An alanine in a surface loop of the target offers a binder two things at once: a methyl group to lean against and a backbone open to hydrogen bonding. The target is an Immunity protein 35 domain-containing protein from Mycobacteriales, possibly just one domain of it, and the binder is a nanobody of 125 residues. All structures and binding outcomes here are computed predictions, and none has been measured.

Target sequence: MNEMDPNTARMRAVEAIDKLAEAERLGELMIVDSAIVETKEAWYFPYDAVAFVVHGDITAALAGNVPVRVPRDGSALTYEAPAQW

Starting nanobody: QVQLQESGGGLVQAGGSLRLSCAASGHTSSINAMGWFRQAPGKEREFVGAILFILDLTSYADSVKDRFTISRDNAKNTVYLEMNNLKPEDTAVYYCAASVDGPYPISSPRGYDYWGQGTQVTVSS

Predicted starting complex, target first:
Amino acid sequence: MNEMDPNTARMRAVEAIDKLAEAERLGELMIVDSAIVETKEAWYFPYDAVAFVVHGDITAALAGNVPVRVPRDGSALTYEAPAQW
Amino acid sequence: QVQLQESGGGLVQAGGSLRLSCAASGHTSSINAMGWFRQAPGKEREFVGAILFILDLTSYADSVKDRFTISRDNAKNTVYLEMNNLKPEDTAVYYCAASVDGPYPISSPRGYDYWGQGTQVTVSS
């Protein structure tokens, strides 16, 4: 199996956080692109509330929002922080 | 299990200061944020401020910004709320809360899994 394209990995992470936002009634979420971490095994996509990231409303910042981990080999994504985080 | 105990409440004159403490015990390594909320008689519980442990980010309600400061002492598993220039409208029961699960907005009481019993703060005019 070819390694996953980084744009595909990001799209999977976006789909995951959109589902999470709907399920937990969190409002609009987004990937924090400047904080993406990649390793040989996976991409790690941090996310937070648009109200915080875009509009600076620090009362909207999330607690417990570990990144979306998307494995390069195409296996199932998880919510997991990278080792150095 | 996490247990929270507030202390430091009392009666103070307007313009005065108080420092509240919230000591956490039990499985404290699982806490990722701690918040302060308050409730005046006949009103809904109101967000005062919080600290995110991972980001080391503090957040405050507009009504207390520049007057209140949240800090923590990791060695003692204790979070503090320093309240300055107190006003009669700050009169309330103040609650400490801890979040171990997420994701939730730090300003939302639903994101906090453990709550203290509260400490009364009364600000006389």
């Amino acid at each position: 199996m070819n390694e996953m394209d980084p744009n595909t990995a990001r799209m999977r992470a976006v789909e995951a956080i959109d589902k999470l936002a709907e399920a937990e009634r969190l409002g609009e979420l987004m990937i924090v692109d400047s904080a993406i971490v990649e390793t040989k095994e996976a991409w790690y996509f941090p996310y937070d509330a648009v109200a915080f990231v875009v509009h600076g409303d620090i009362t909207a910042a999330l607690a417990g929002n570990v990144p979306v981990r998307v494995p390069r080999d195409g296996s199932a994504l998880t919510y997991e922080a990278p080792a150095q985080w | 299990q996490v247990q929270l105990q507030e202390s430091g409440g009392g009666l103070v004159q307007a313009g005065g200061s108080l420092r509240l403490s919230c000591a956490a015990s039990g499985h404290t390594s699982s806490i990722n944020a701690m918040g302060w909320f308050r409730q005046a008689p006949g009103k809904e519980r109101e967000f005062v401020g919080a600290i995110l442990f991972i980001l080391d980010l503090t957040s405050y309600a507009d009504s207390v910004k520049d007057r209140f400061t949240i800090s923590r002492d990791n060695a003692k598993n204790t979070v503090y709320l320093e309240m300055n220039n107190l006003k009669p409208e700050d009169t309330a029961v103040y609650y400490c809360a801890a979040s171990v699960d997420g994701p939730y907005p730090i300003s939302s009481p639903r994101g906090y899994d453990y709550w203290g019993q509260g400490t009364q703060v009364t600000v006389s005019s």

Numbering runs sequentially along each chain and follows no antibody scheme. The alanine is the target's Ala63. At the start, the binder's CDR3 loop runs alongside it, with Tyr104, Ile106 and Ser107 making backbone hydrogen bonds to the target's Ala63, Ala61 and Thr59, respectively. The binder's CDR2 loop lies against the target's Phe52, Ile58 and Ala63. Each variant is built on, and compared with, the best design so far, called the parent.

Consider proline in place of the binder's Thr58, in CDR2, together with valine in place of Pro109, in CDR3. Predicted affinity is raised. Position 58 only grazes the target's Ile58 before and after, and position 109 has no steady contact in either form. Nearby, the binder's Leu55 now rests on the target's Phe52 and its Leu57 on Ile58, while its Ser59 loses a hydrogen bond to the Ile58 backbone. Better seating of CDR2 may be the reason, but neither replacement can be credited alone. This variant becomes the parent.

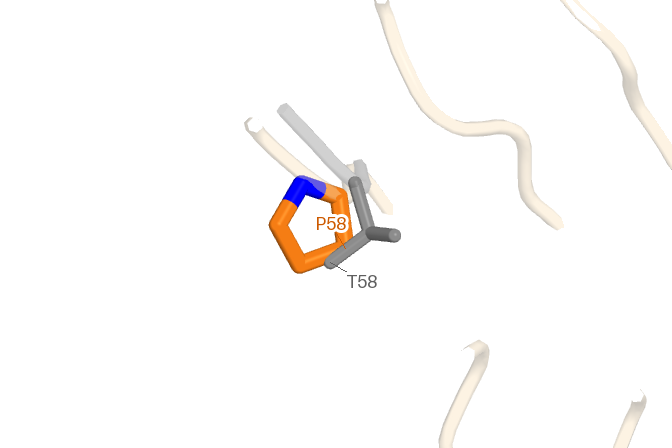
Proline in place of the binder's Thr58, with the old side chain gray and the new one orange; target residues, blue in these close-ups, are too distant to be drawn here. Only one of the repeated predictions is pictured each time, with dashes for its possible hydrogen bonds; the text goes by what most predictions agree on, which may be fewer bonds.

Where glycine stands in place of the binder's Ser107, in CDR3, modelled affinity slips. Serine lies against the target's Thr59 and hydrogen bonds to its backbone, whereas glycine hardly reaches it. The binder's Leu57 also loses touch with the target's Ile58. Removing the hydroxyl and freeing the backbone probably both loosen the loop, and the parent is kept.

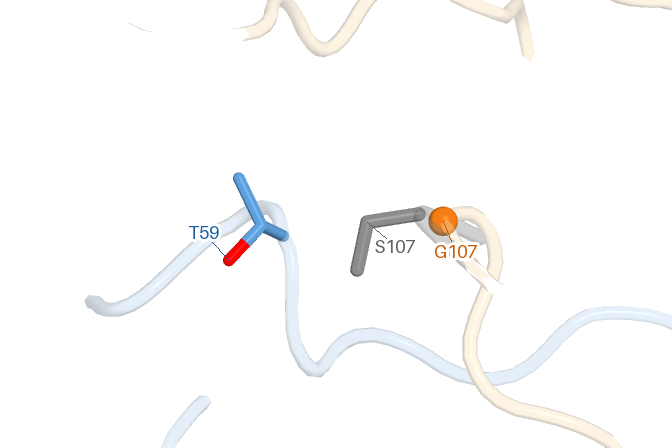
Glycine in place of the binder's Ser107, beside the target's Thr59.

Here is what leucine in place of the same Ser107 does: it sharply lowers predicted affinity. The complex cannot be modelled reliably, so there are no new contacts to read. Leucine is bulky and has no hydroxyl to offer the target's Thr59. Taken with glycine, this suggests that the position needs a side chain both small and polar.

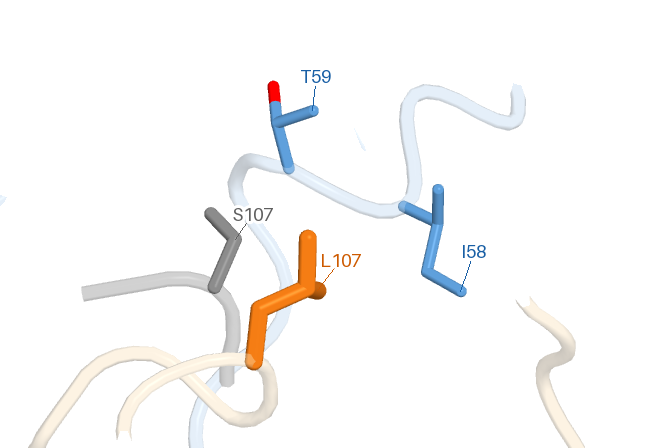
Leucine in place of the binder's Ser107, with the target's Ile58 and Thr59.

For valine in place of the binder's Ile106, in CDR3, computed binding is higher. Both residues sit against the target's Thr59 and share a backbone hydrogen bond with its Ala61, so the contacts do not explain the gain. Valine keeps the branching that favors an extended backbone and, being one carbon smaller, may fit more easily. It is carried forward in the new parent.

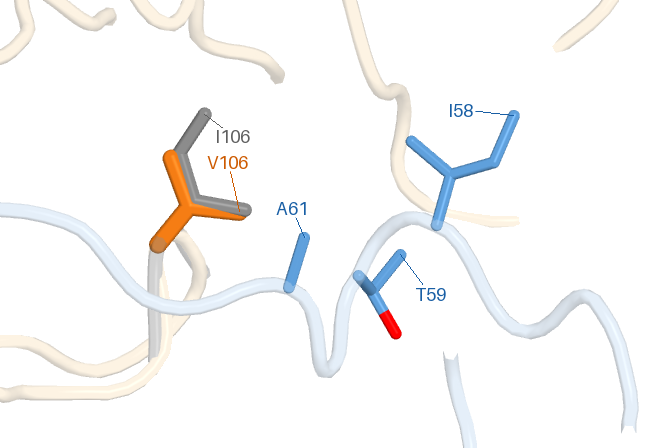
Valine in place of the binder's Ile106, with the target's Ile58, Thr59 and Ala61.

With arginine in place of the binder's Ser59, in CDR2, and leucine in place of Asp101, in CDR3, the variant is predicted to bind far more loosely. In the parent, Ser59 nestles against the target's Ile58 and Thr59, and Asp101 just brushes its Ala63. No dependable arrangement emerges for the variant. A long, charged arginine could crowd the serine's place, but the two effects cannot be separated, and both replacements are dropped.

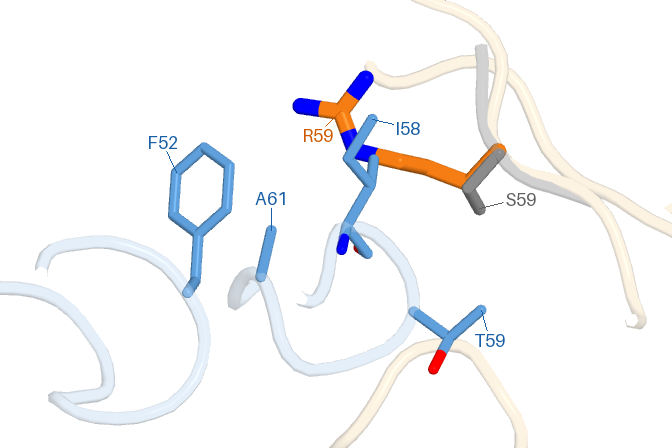
Arginine in place of the binder's Ser59, laid onto the parent's pose near the target's Phe52, Ile58, Thr59 and Ala61.

Next comes phenylalanine in place of the binder's Pro103, in CDR3, and expected binding deteriorates greatly. Proline fits against the target's Leu20, Leu62 and Asn65, while the variant has no trustworthy placement. Both side chains are nonpolar, so that property alone seems insufficient. Proline is also compact and restrains the backbone just before the binder's Tyr104 pairs with the target's Ala63.

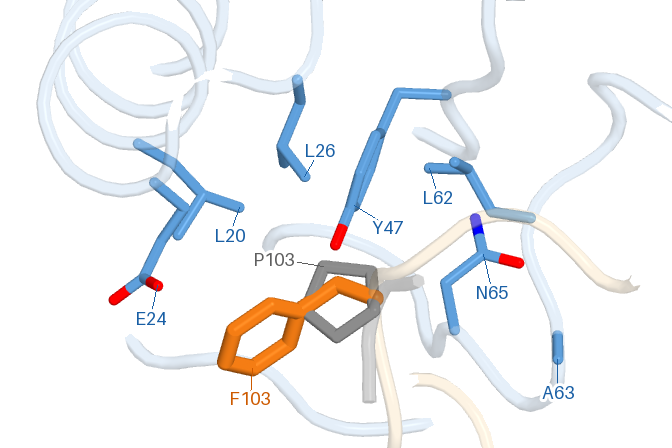
Phenylalanine in place of the binder's Pro103, among target residues including Leu20, Leu62 and Asn65.

Consider asparagine in place of the binder's Ser59, with nothing else changed. Predicted affinity is much lower. Serine's fit against the target's Ile58 and Thr59 gives way to a complex too uncertain to interpret. Asparagine is polar too, and only modestly larger, which suggests that this spot has little spare room.

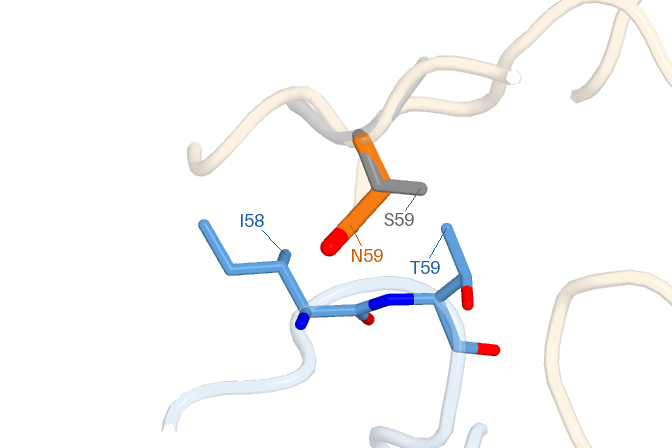
Asparagine in place of the binder's Ser59, laid onto the parent's pose beside the target's Ile58 and Thr59.

Where leucine is in place of the binder's Asn32, in CDR1, and methionine in place of Val106, modelled affinity falls steeply. Asparagine rests on the target's Gly64, but leucine only skims Ala63 and Gly64. Methionine keeps the backbone bond to the target's Ala61, while its side chain leaves Thr59 for Ile58 and Ala61. Either the weaker CDR1 contact or the longer, more flexible side chain could be responsible, and the parent stands.

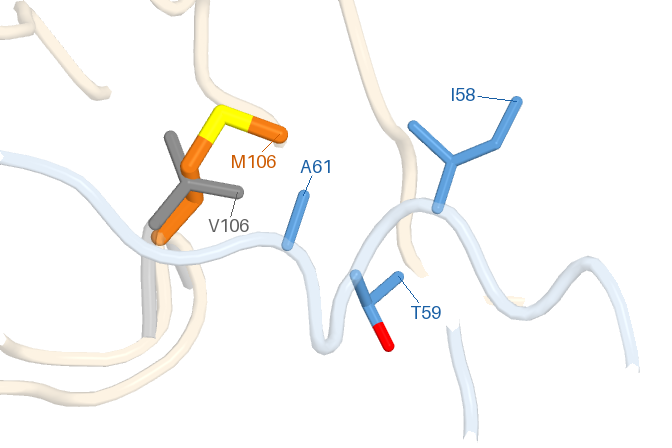
Methionine in place of the binder's Val106, with the target's Ile58, Thr59 and Ala61.

Here is what tyrosine in place of the binder's Leu55, in CDR2, does together with proline in place of Val106: it greatly lowers computed affinity. Tyrosine keeps the contact with the target's Phe52 and adds a hydrogen bond to its Asp48, and the binder's Leu52 gains contacts with Ala61 and Leu62. Proline, however, has no backbone NH to donate. The bond to the target's Ala61 disappears, and the binder's Ser107 loses its hold on Thr59. That broken pairing is a plausible cause, although the pair of replacements leaves it unproven.

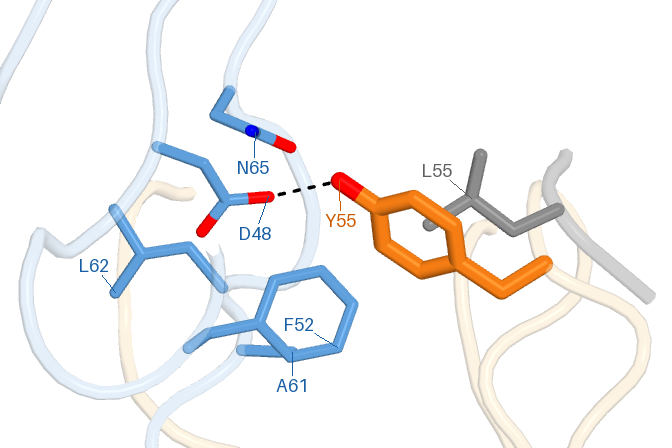
Tyrosine in place of the binder's Leu55, near target residues including Asp48 and Phe52.

For arginine in place of the binder's Pro103, predicted binding is far lower. Arginine still meets the target's Leu20, but trades Leu62 and Asn65 for Tyr79. Elsewhere, the binder's Asn32 bonds to the backbone of the target's Gly64, and its Ala33 and Ile54 reach Ala63 and Trp85, respectively. These additions apparently cannot make up for losing a compact, rigid residue.

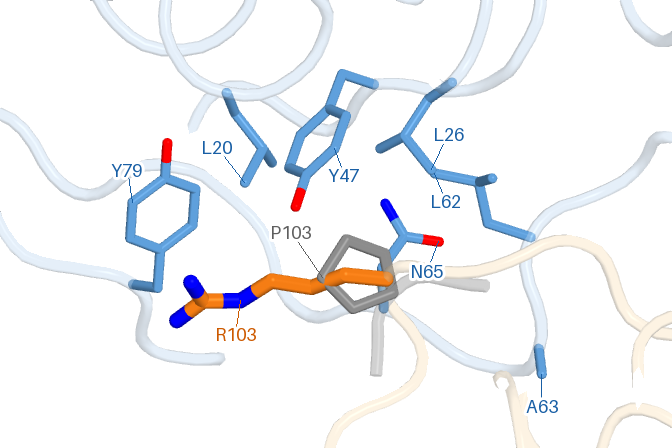
Arginine in place of the binder's Pro103, with target residues including Leu20, Leu62, Asn65 and Tyr79.

With tyrosine in place of the binder's Pro105, in CDR3, the variant is expected to be a much looser binder. Proline lies on the target's Leu62, and with tyrosine no credible binding geometry is found. This position falls between two residues that pair with the target's backbone, so a large ring on a more flexible chain may disturb both.

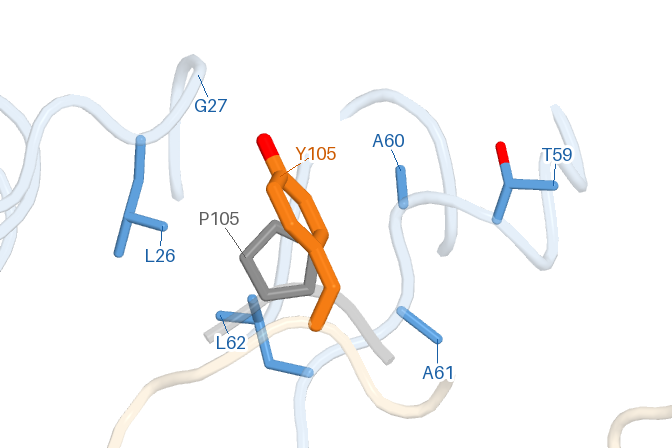
Tyrosine in place of the binder's Pro105, near target residues including Leu26, Ala60 and Leu62.

With histidine in place of the binder's Arg110, in CDR3, predicted binding persists about unchanged. Arginine hydrogen bonds to the backbone of the target's Glu24, and the shorter histidine makes no lasting contact. The bond seems to be worth little, perhaps because water can readily replace it. With no clear gain, the parent keeps arginine.

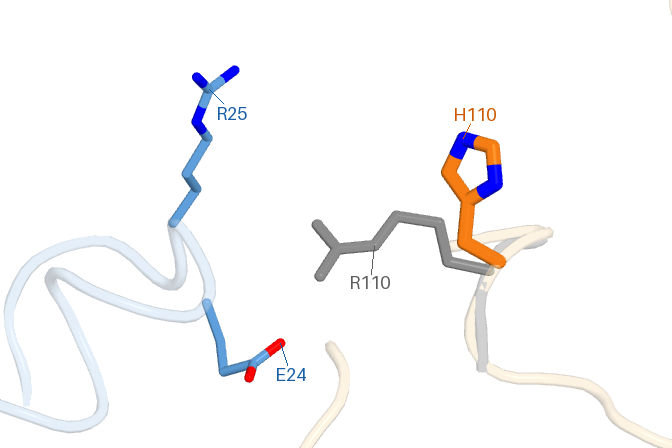
Histidine in place of the binder's Arg110, with the target's Glu24 and Arg25.

Consider valine in place of the binder's Ser59. Modelled affinity is greatly lowered. The binder shifts on the target, and valine meets the target's Phe52 and Ile58 where serine met Ile58 and Thr59. The binder's Leu52, Leu55 and Leu57 lose their former contacts, although Asn32, Leu52 and Ile54 find new ones. Polar asparagine and nonpolar valine both fare poorly here, so size is the likelier constraint.

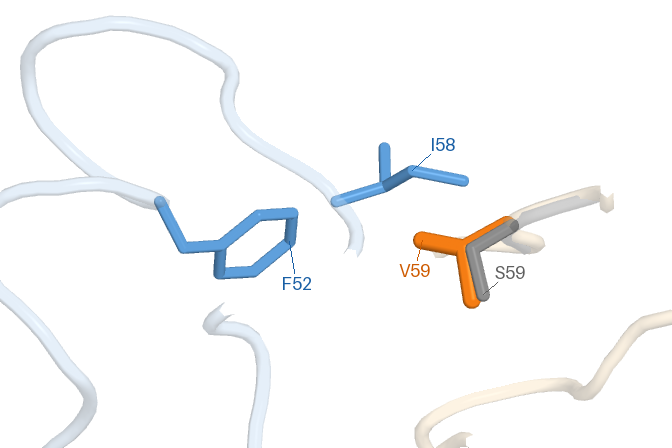
Valine in place of the binder's Ser59, with the parent laid onto the new pose beside the target's Phe52 and Ile58.

Where tyrosine stands in place of the binder's Pro103, computed affinity drops a long way. Tyrosine touches the target's Leu20, Glu24 and Leu26 and hydrogen bonds to Glu24, leaving Leu62 and Asn65 behind. The binder's Gly102 and Tyr104 gain hydrogen bonds too, while its Leu52 comes off the target's Ala63. New bonds need not mean a better interface, and the proline's fit again seems to matter more.

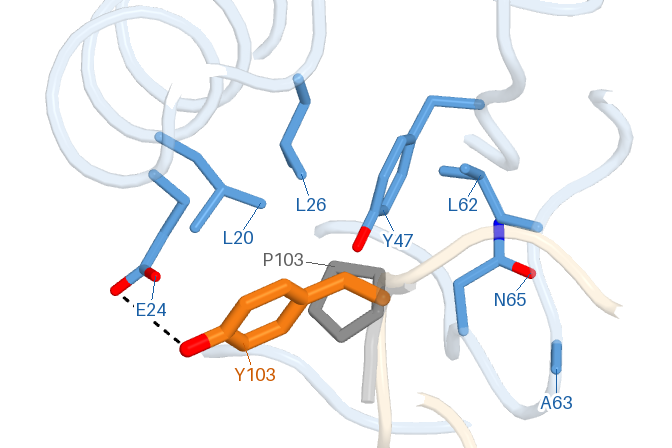
Tyrosine in place of the binder's Pro103, among target residues including Leu20, Glu24 and Leu26.

Here is what leucine in place of the binder's Ser99, in CDR3, does: it raises predicted affinity. Serine scarcely reaches the target's Ala63, whereas leucine sits firmly against it. The binder's Arg110 also gains a bond to the backbone of the target's Arg25, and its Leu55 leaves Phe52. Covering the alanine's methyl group with a nonpolar side chain probably accounts for the gain. This variant becomes the parent.

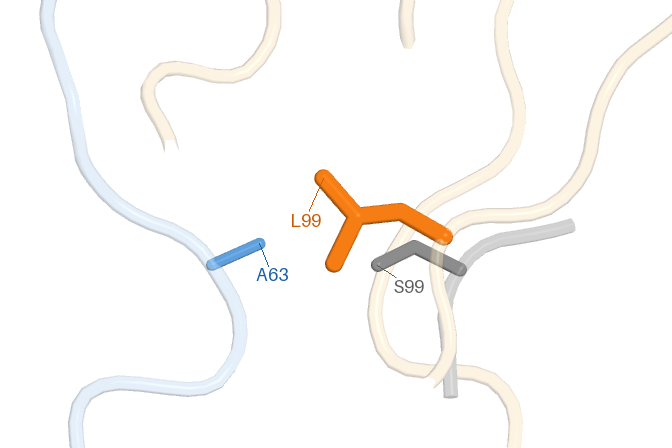
Leucine in place of the binder's Ser99, beside the target's Ala63.

For phenylalanine in place of the binder's Pro103, now on the parent carrying Leu99, expected binding is far lower. Proline here contacts the target's Leu20, Tyr47 and Asn65. Phenylalanine keeps Leu20 and Asn65 but exchanges Tyr47 for Glu24 and Leu26. The larger ring can be placed this time, yet it presumably cannot reproduce proline's shape or backbone restraint.

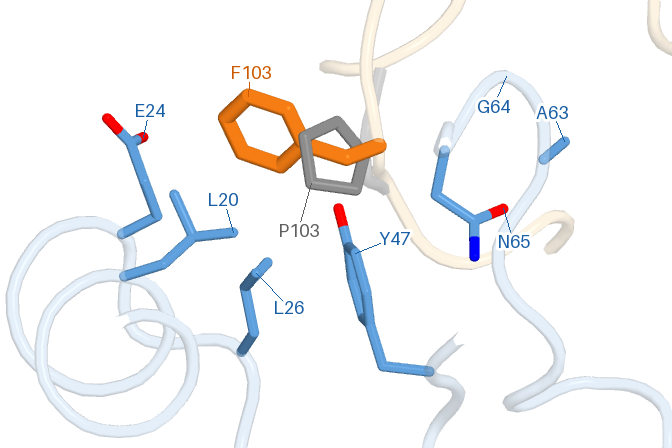
Phenylalanine in place of the binder's Pro103, with target residues including Leu20, Glu24, Leu26, Tyr47 and Asn65.

The best design overall therefore carries proline in place of Thr58, leucine in place of Ser99, valine in place of Ile106 and valine in place of Pro109. It is predicted to bind far better than the starting nanobody, and its interface is modelled with confidence.

Final nanobody: QVQLQESGGGLVQAGGSLRLSCAASGHTSSINAMGWFRQAPGKEREFVGAILFILDLPSYADSVKDRFTISRDNAKNTVYLEMNNLKPEDTAVYYCAALVDGPYPVSSVRGYDYWGQGTQVTVSS

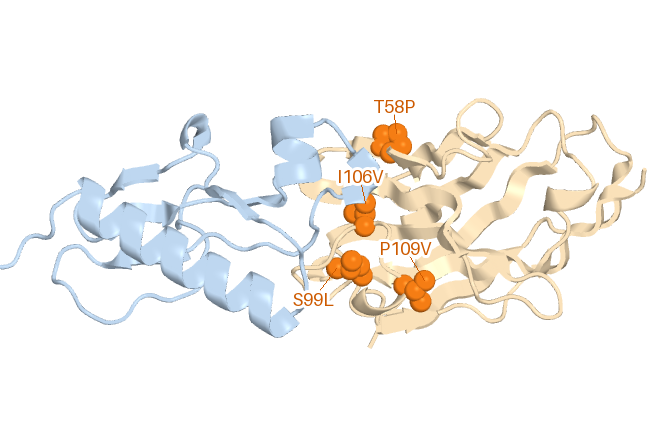
The whole final complex, with the target pale blue, the binder pale orange and side chains that differ from the start as orange spheres.

Against this target, the predictions favor a CDR3 that pairs backbone to backbone with the target's Thr59, Ala61 and Ala63, through the binder's Ser107, Val106 and Tyr104. They favor a small hydroxyl side chain at binder position 107, a compact branched one at 106, and prolines at 103 and 105 facing the target's Leu20 and Leu62. Leucine suits binder position 99, where it joins Leu52 against the target's Ala63. In CDR2, the favored design keeps Leu57 on the target's Phe52 and Ile58 and a small serine at 59. Pro58 and Val109 are supported only as a pair, and the hydrogen bonding of Arg110 appears dispensable.

The predictions disfavor larger side chains at binder positions 59, 103, 105 and 107, glycine at 107, and probably anything that interrupts the backbone pairing, even when new contacts appear elsewhere.